Q: A tryptophan sits in a loop of our target, a bacterial Immunity 53 family protein, with aspartates and threonines in the loops around it. The binder is a 79-residue minibinder.

The target sequence, possibly one domain of the protein: MDALEWLQQWYLSQCDGDWEHDSGITIDTLDNPGWRMEINLWGTTFSDLTLERITVERTDDNWYHAWIENNKFELACGPLNLTEGIEVFKKLTER

The starting binder: DEFERLAREEGLSPEARAILEEARAGGLAAVNRVMAEFNRHLKDLFPEEQVRAVKRLLKFLYEEEQKKEAARRYYEALQ

Predicted complex (target, then binder):
């Protein structure tokens, strides 16, 4: 399954009529350039999930940071690393 | 007590109430753990109305704990 398709299915699986109205998932661009993604974990089956910051730096345009803070999965990444960042989240939910 | 008022308004069963009291007693970590456990396992034991009520009260508790954390961080910055 494609990472974006997986994220859509995961999002749907967590919808309960309330959680998705409180921000659910946001994806924005960064000035660096790059992407920022936040996934609100509170109210999901992963409300107690933790993650110490993962840092991967390859080149100026190929990097990502992933962590959990304030019950949100946080991703910041390079312009072509969004799929890779989604895969990090997917692996966390599969543990 | 605001929690007690909300719990009464929602008409929580004794079993649903017990879940919330566990969360209430243990701070932010307990609120997060109870929400996760509820979604994973416990909610299937309750009518949908009770499930929604438990989630609303867990959110209330979560927001109260977040306020305590913000206040604590502010006080530490002043020390």
């Amino acid at each position: 399954m494609d990472a974006l398709e997986w994220l859509q299915q995961w999002y749907l699986s967590q919808c309960d009529g309330d959680w998705e109205h409180d921000s659910g998932i946001t994806i924005d661009t960064l000035d660096n350039p790059g992407w920022r993604m936040e996934i609100n974990l509170w109210g999901t089956t992963f409300s107690d999930l933790t993650l110490e910051r993962i840092t991967v730096e390859r080149t100026d345009d190929n990097w990502y940071h992933a962590w959990i803070e304030n019950n949100k999965f946080e991703l910041a990444c390079g312009p072509l690393n969004l799929t890779e960042g989604i895969e990090v989240f997917k692996k966390l939910t599969e543990r | 007590d605001e929690f007690e008022r909300l719990a009464r308004e929602e008409g929580l069963s004794p079993e649903a109430r017990a879940i919330l009291e566990e969360a209430r007693a243990g701070g932010l970590a307990a609120v997060n753990r109870v929400m996760a456990e509820f979604n994973r396992h416990l909610k299937d034991l309750f009518p949908e109305e009770q499930v929604r009520a438990v989630k609303r009260l867990l959110k209330f508790l979560y927001e109260e704990e977040q306020k305590k954390e913000a206040a604590r961080r502010y006080y530490e910055a002043l020390q």

How do they meet?

A: The binder's third and fourth helices lie against those loops, around the target's Trp42. Every structure and effect on binding here comes from prediction rather than measurement, so treat each as a plausible guess.

Q: The first trial changes binder arginine 40 to phenylalanine and lysine 55 to arginine. Briefly, how does binding change?

A: The pair is predicted to erode binding. Binder Arg40 forms a salt bridge with target Asp48, rests against Thr45 and hydrogen-bonds to its backbone, while binder Lys55 pairs with target Asp16. The variant has no reliable pose. Phenylalanine cannot supply Arg40's charge, but this trial cannot separate the two replacements.

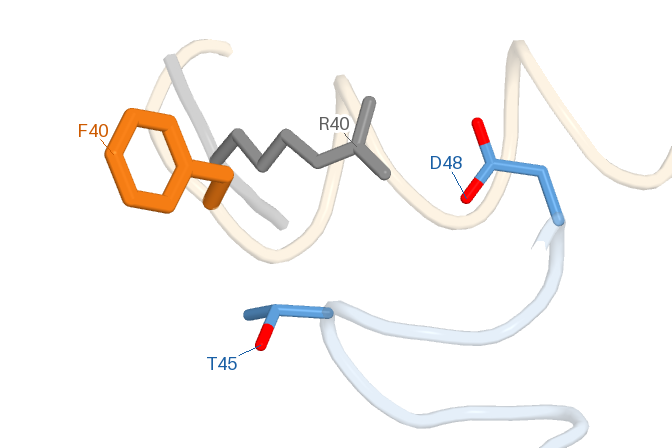
Arginine 40 to phenylalanine near target Thr45 and Asp48, with the old side chain gray, the new one orange and target residues blue. Throughout, dashed lines are the polar contacts of just the one model drawn; only those that persist from model to model count as bonds in the text.

Q: Give a verdict on alanine 36 to glycine, in the third helix: tighter, looser or the same?

A: Tighter, by prediction. Binder Ala36 presses on target Ser47 and Asp48, whereas glycine only grazes the stretch of Thr44, Thr45, Ser47 and Asp48. Glycine usually costs a helix some stability, but losing the methyl group may let this loop settle more comfortably. Gly36 joins the running best.

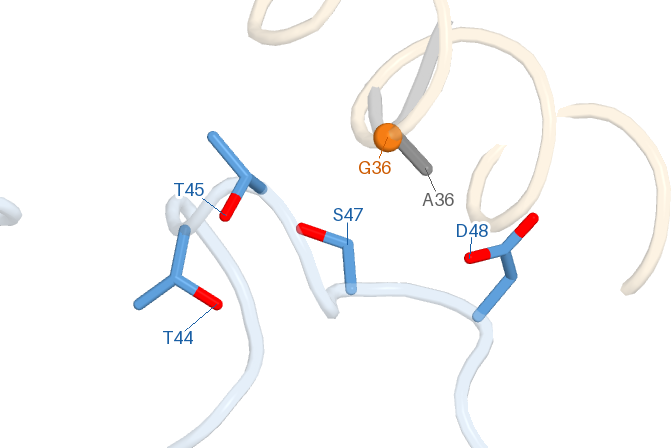
Alanine 36 to glycine beside target Thr44, Thr45, Ser47 and Asp48.

Q: Suppose I say that asparagine 32 to leucine would alter recognition of the target. True, and in which direction?

A: True; predicted recognition is greatly impaired. Binder Asn32 hydrogen-bonds to target Trp42 and lies against Asp48, and with leucine the binder cannot be placed with confidence. Leucine is similar in size but has no polar group, so the lost hydrogen bond is a likely cause.

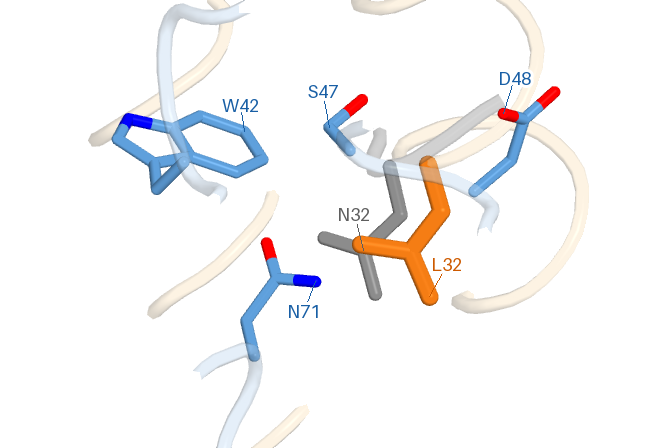
Asparagine 32 to leucine among target Trp42, Ser47, Asp48 and Asn71.

Q: Characterise the effect of glycine 36 to serine together with tyrosine 62 to phenylalanine.

A: Very unfavourable: modelled binding suffers badly. Binder Gly36 skims the target loop, while Tyr62, on the fourth helix, packs against target Trp42 and Asn71 and hydrogen-bonds to the latter. No dependable pose remains. Serine adds bulk close to the loop and phenylalanine lacks the hydroxyl, so either could be responsible.

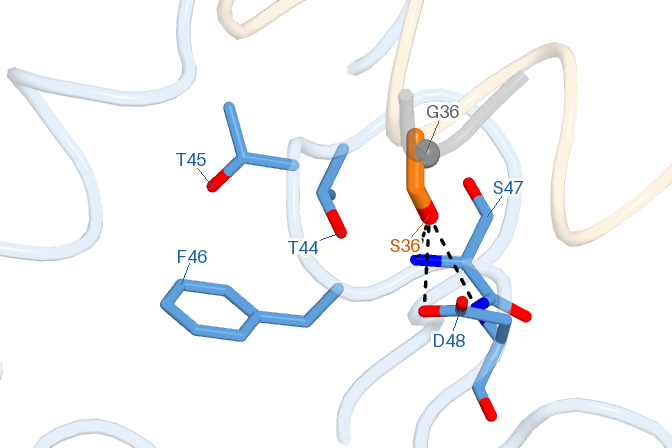
Glycine 36 to serine beside target Thr44, Thr45, Phe46, Ser47 and Asp48.

Q: What does lysine 55 to arginine do to binding on its own?

A: It sharply erodes predicted binding. Binder Lys55 makes a salt bridge with target Asp16, and the arginine variant has no trustworthy placement. Since both are positive, charge alone seems insufficient; arginine's broad, flat tip may fit poorly where lysine's compact one serves.

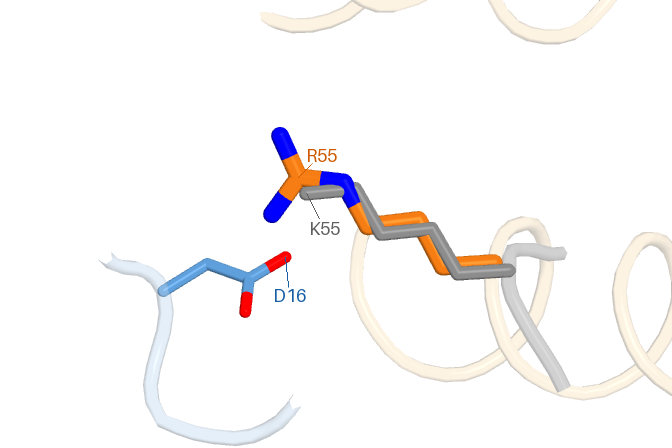
Lysine 55 to arginine near target Asp16.

Q: Asparagine 32 to leucine with arginine 40 to histidine: tighter, looser or the same?

A: Much looser, as computed. Binder Asn32 bonds to target Trp42, and Arg40 engages Thr45 and Asp48; after the replacements, the arrangement is uncertain. Histidine is shorter than arginine and mostly uncharged, but Leu32 alone already carries a heavy penalty, so histidine's share is unknown.

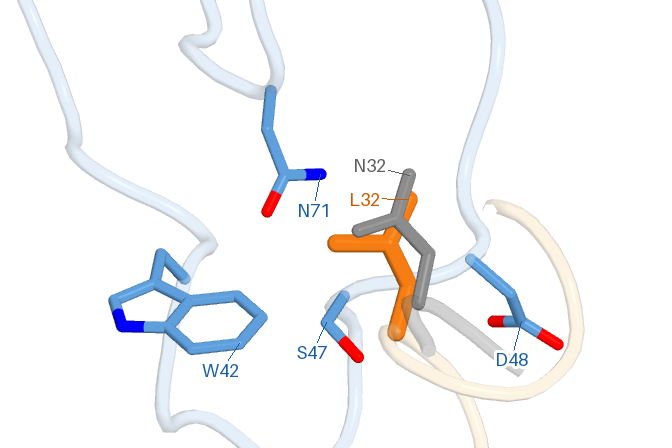
Asparagine 32 to leucine, with target Trp42, Ser47, Asp48 and Asn71.

Q: Would tyrosine 62 to valine alter recognition?

A: Yes, recognition is expected to fall steeply. Binder Tyr62 spans target Trp42 and Asn71, and valine leaves no convincing pose. Valine is hydrophobic, but it probably lacks the reach to cover the tryptophan, and its side chain cannot hydrogen-bond to Asn71.

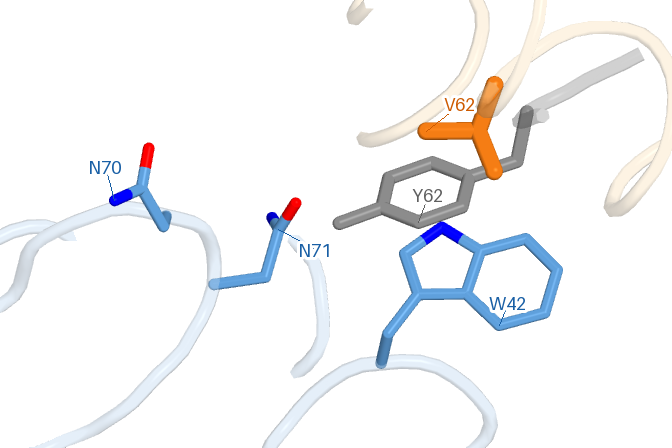
Tyrosine 62 to valine near target Trp42, Asn70 and Asn71.

Q: How would you characterise tyrosine 62 to serine?

A: Strongly unfavourable for predicted binding. Again the contacts with target Trp42 and Asn71 give way to an unresolved complex. Serine keeps a hydroxyl but holds it close to the backbone, which suggests that the position needs tyrosine's ring for packing and reach.

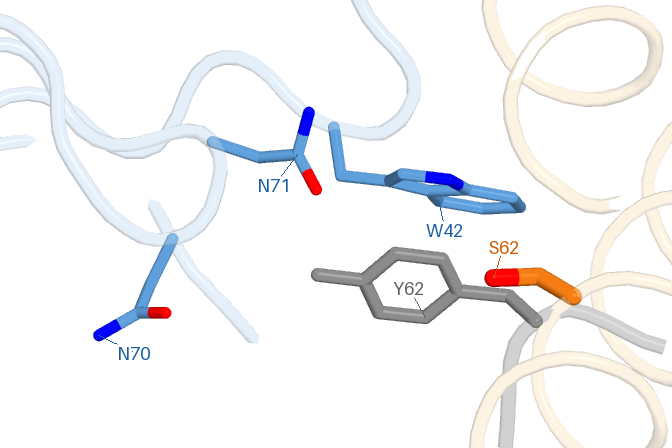
Tyrosine 62 to serine near target Trp42, Asn70 and Asn71.

Q: How do methionine 35 to lysine and asparagine 39 to isoleucine change binding?

A: They severely erode it in the prediction. Binder Met35 lies against target Trp42, Gly43 and Ser47. Binder Asn39 hydrogen-bonds to the backbone of target Gly43 and Thr44 and touches Thr44 and Thr45. The variant has no credible pose. Lysine brings charge into a packing position and isoleucine removes backbone bonding; either might explain the loss.

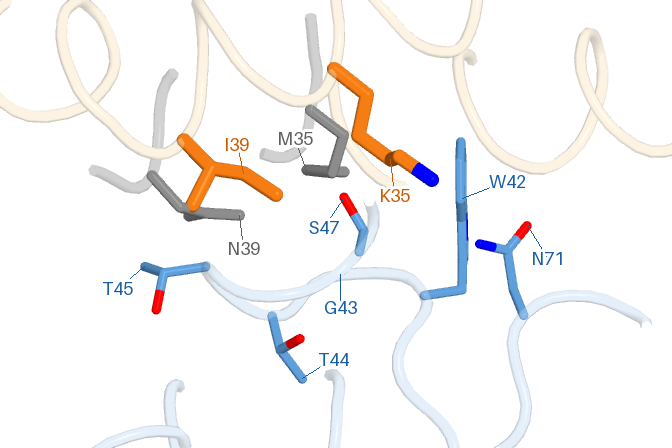
Methionine 35 to lysine and asparagine 39 to isoleucine, with target Trp42, Gly43, Thr44, Thr45, Ser47 and Asn71.

Q: What is the verdict on arginine 40 to lysine with tyrosine 62 to glutamine?

A: Far looser, according to the modelling. Binder Arg40 holds target Thr45 and Asp48, and Tyr62 holds Trp42 and Asn71, but the variant cannot be reliably positioned. Lysine keeps the charge, while glutamine gives up the ring. The other replacements of Tyr62 make glutamine a suspect, though neither change is isolated.

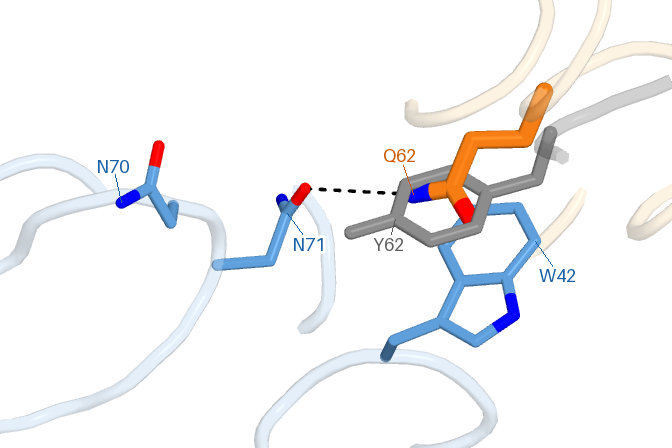
Tyrosine 62 to glutamine near target Trp42, Asn70 and Asn71.

Q: True or false: arginine 33 to glutamine would alter recognition.

A: True; computed recognition is impaired. Binder Arg33, on the third helix, only brushes target Asp48, and glutamine does the same. The contacts do not explain the decline.

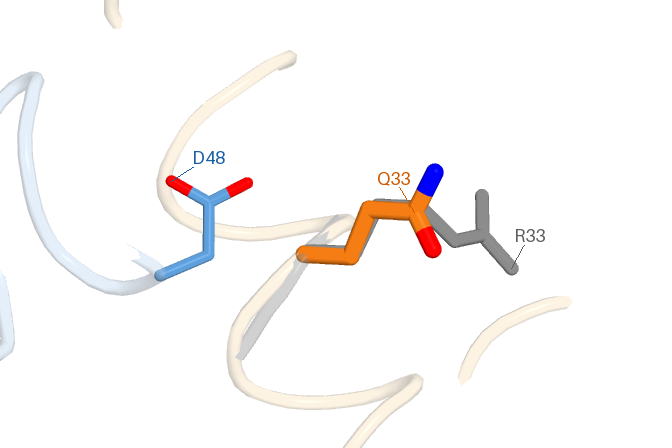
Arginine 33 to glutamine near target Asp48.

Q: Characterise valine 31 to lysine.

A: Highly unfavourable: expected binding drops a long way. In the running best, binder Val31 nestles against target Trp42, and with lysine no pose is convincing. Although the target is acidic, this spot faces an aromatic ring and probably prefers a compact, nonpolar side chain.

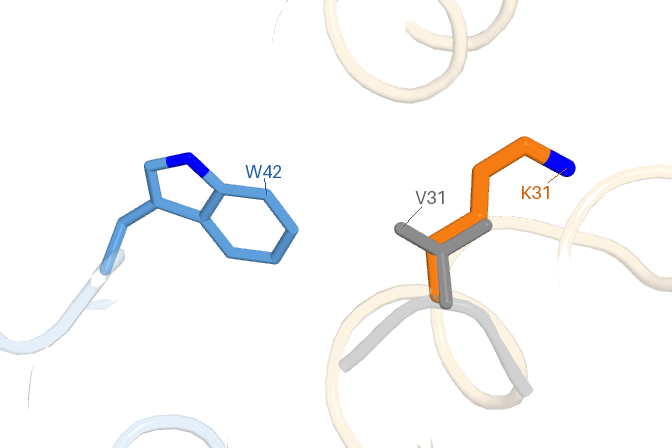
Valine 31 to lysine beside target Trp42.

Q: How does alanine 77 to glutamate change binding?

A: It leaves predicted binding about as it is. Near the end of the binder's fourth helix, neither residue makes steady contact with the target. Elsewhere, binder Leu58 loses its contact with target Trp42, without an evident cost. The running best keeps Ala77.

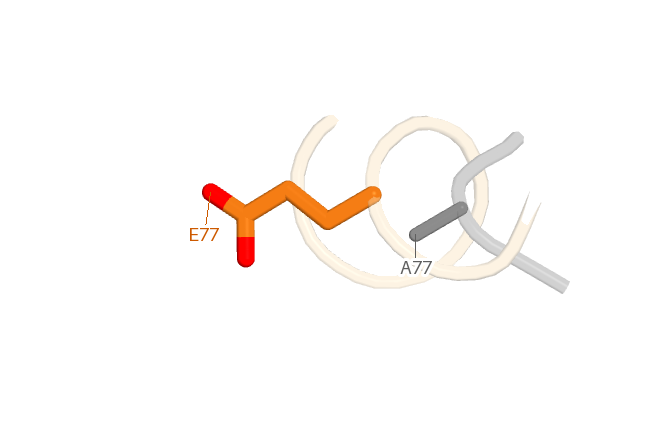
Alanine 77 to glutamate, with no target residue close enough to draw.

Q: Leucine 58 to histidine: tighter, looser or the same?

A: Predicted to be much looser. Binder Leu58, on the fourth helix, rests on target Trp42 in the running best, whereas histidine leaves the pose in doubt. A rigid, polar ring is probably a poor substitute for leucine's nonpolar surface here.

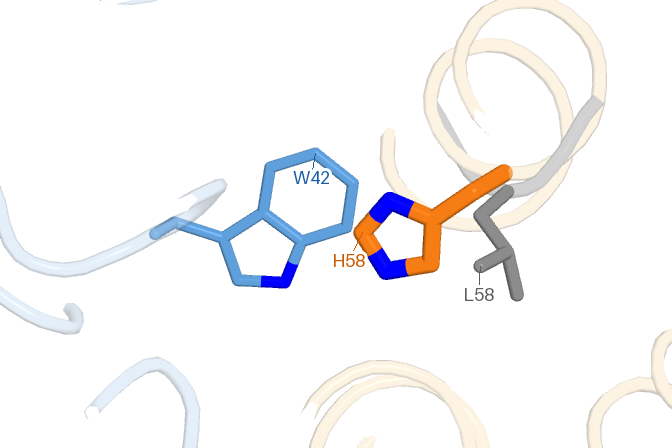
Leucine 58 to histidine beside target Trp42, with the variant laid onto the earlier design's pose.

Q: Would leucine 58 to valine alter recognition?

A: Yes, modelled recognition is impaired, though less than with histidine. Valine still contacts target Trp42, as leucine does. Staying nonpolar seems to preserve the pose, but the shorter side chain may fill the space less well, and valine is less suited to a helix.

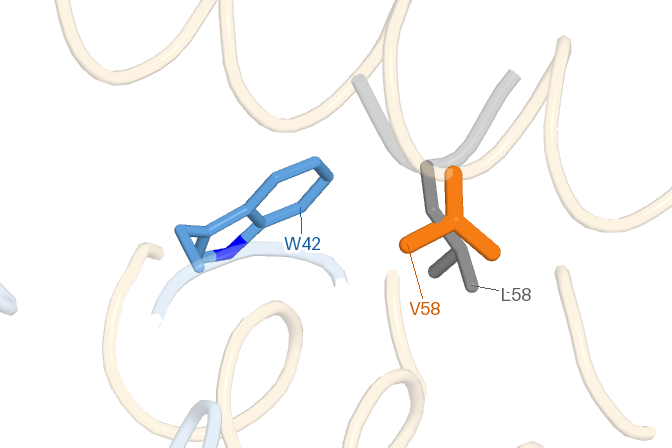
Leucine 58 to valine beside target Trp42.

Q: How would you characterise arginine 33 to tyrosine?

A: Favourable: predicted binding improves. Binder Tyr33 makes only glancing contact with target Asp48, just as arginine does, so the contacts leave the gain unexplained. Tyrosine and glutamine both remove the positive charge yet have opposite outcomes, so charge alone cannot account for them. Tyr33 enters the running best.

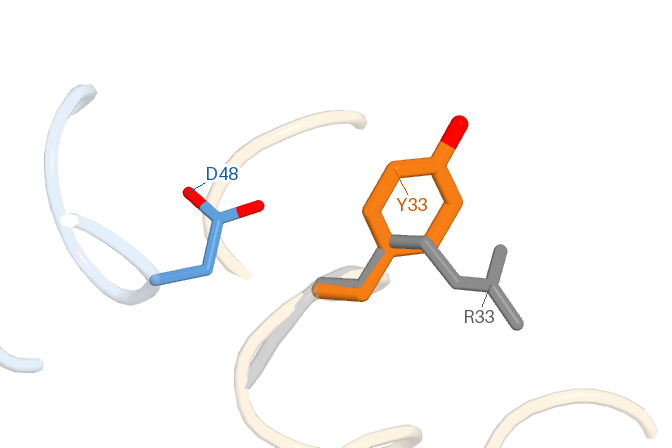
Arginine 33 to tyrosine near target Asp48.

Q: How do asparagine 39 to glutamine and histidine 41 to glutamate change binding?

A: Together they boost computed binding. Binder Gln39 keeps asparagine's hydrogen bond to the backbone of target Gly43, loses the one to Thr44 and gains one to Asp16, while lying against Gly43, Thr44 and Thr45. Binder Lys55 also gains a salt bridge with target Asp18. Position 41 has no steady target contact before or after. The longer amide's reach is a plausible explanation, but the credit cannot be divided. Both replacements are carried forward.

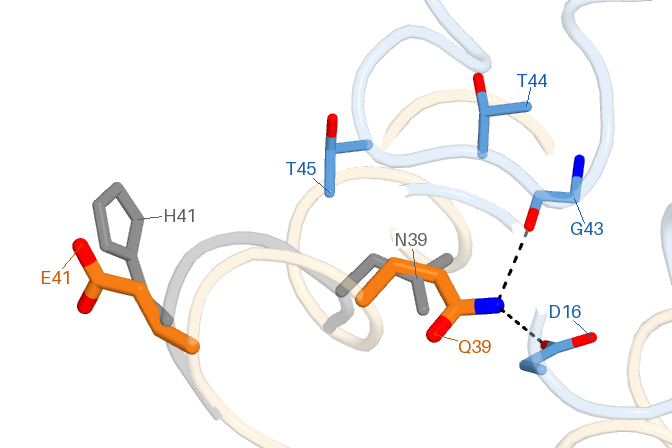
Asparagine 39 to glutamine and histidine 41 to glutamate, with target Asp16, Gly43, Thr44 and Thr45.

Q: And the verdict on glycine 11 to glutamate?

A: About the same predicted binding. Position 11 lies in a binder loop, and neither residue has lasting contact with the target, which fits the neutral result. The running best keeps Gly11.

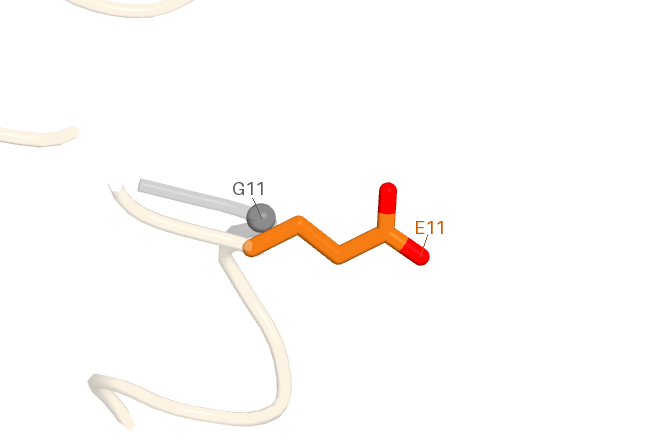
Glycine 11 to glutamate, with no target residue near enough to draw.

Q: Which design comes out best overall?

A: The one carrying Tyr33, Gly36, Gln39 and Glu41. It has a confidently modelled interface and is predicted to bind far better than the start.

Its sequence: DEFERLAREEGLSPEARAILEEARAGGLAAVNYVMGEFQRELKDLFPEEQVRAVKRLLKFLYEEEQKKEAARRYYEALQ

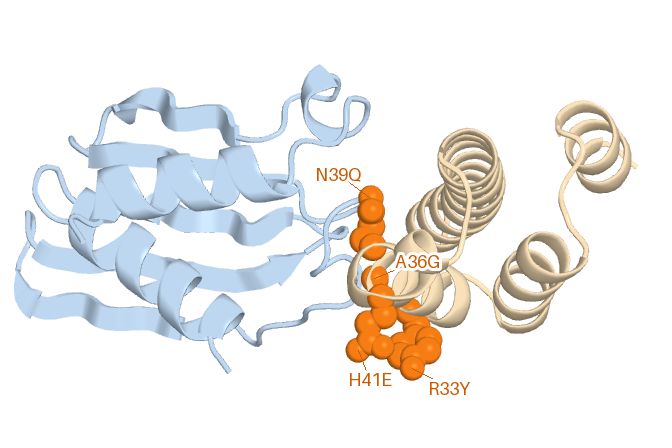
The whole final complex, with the target pale blue, the binder pale orange and side chains that differ from the start as orange spheres.

Q: What does this target want from a binder?

A: The predictions favour a close fit around target Trp42: nonpolar side chains at binder Val31, Met35 and Leu58, a hydrogen bond from Asn32, and the ring of Tyr62, which also bonds to target Asn71.

Around that core, they favour positive charges facing the target's aspartates. Binder Arg40 pairs with Asp48, Lys55 with Asp16 and Asp18, and Lys59 with Asp22 while also resting on Trp42. Binder Arg73 adds a hydrogen bond to target Asn70. Positions 59 and 73 are untested, and 35 and 40 change only alongside other positions, so their preferences are less certain.

Along the target loop from Gly43 to Asp48, the predictions favour glycine at binder position 36 and an amide at 39, with glutamine, accompanied by Glu41, doing best. Tyrosine is preferred at 33 for unclear reasons.

They argue against lysine at 31, leucine at 32, arginine at 55, histidine or valine at 58, and giving up the ring at 62. Glutamate at 11 or 77, away from the target, makes little predicted difference.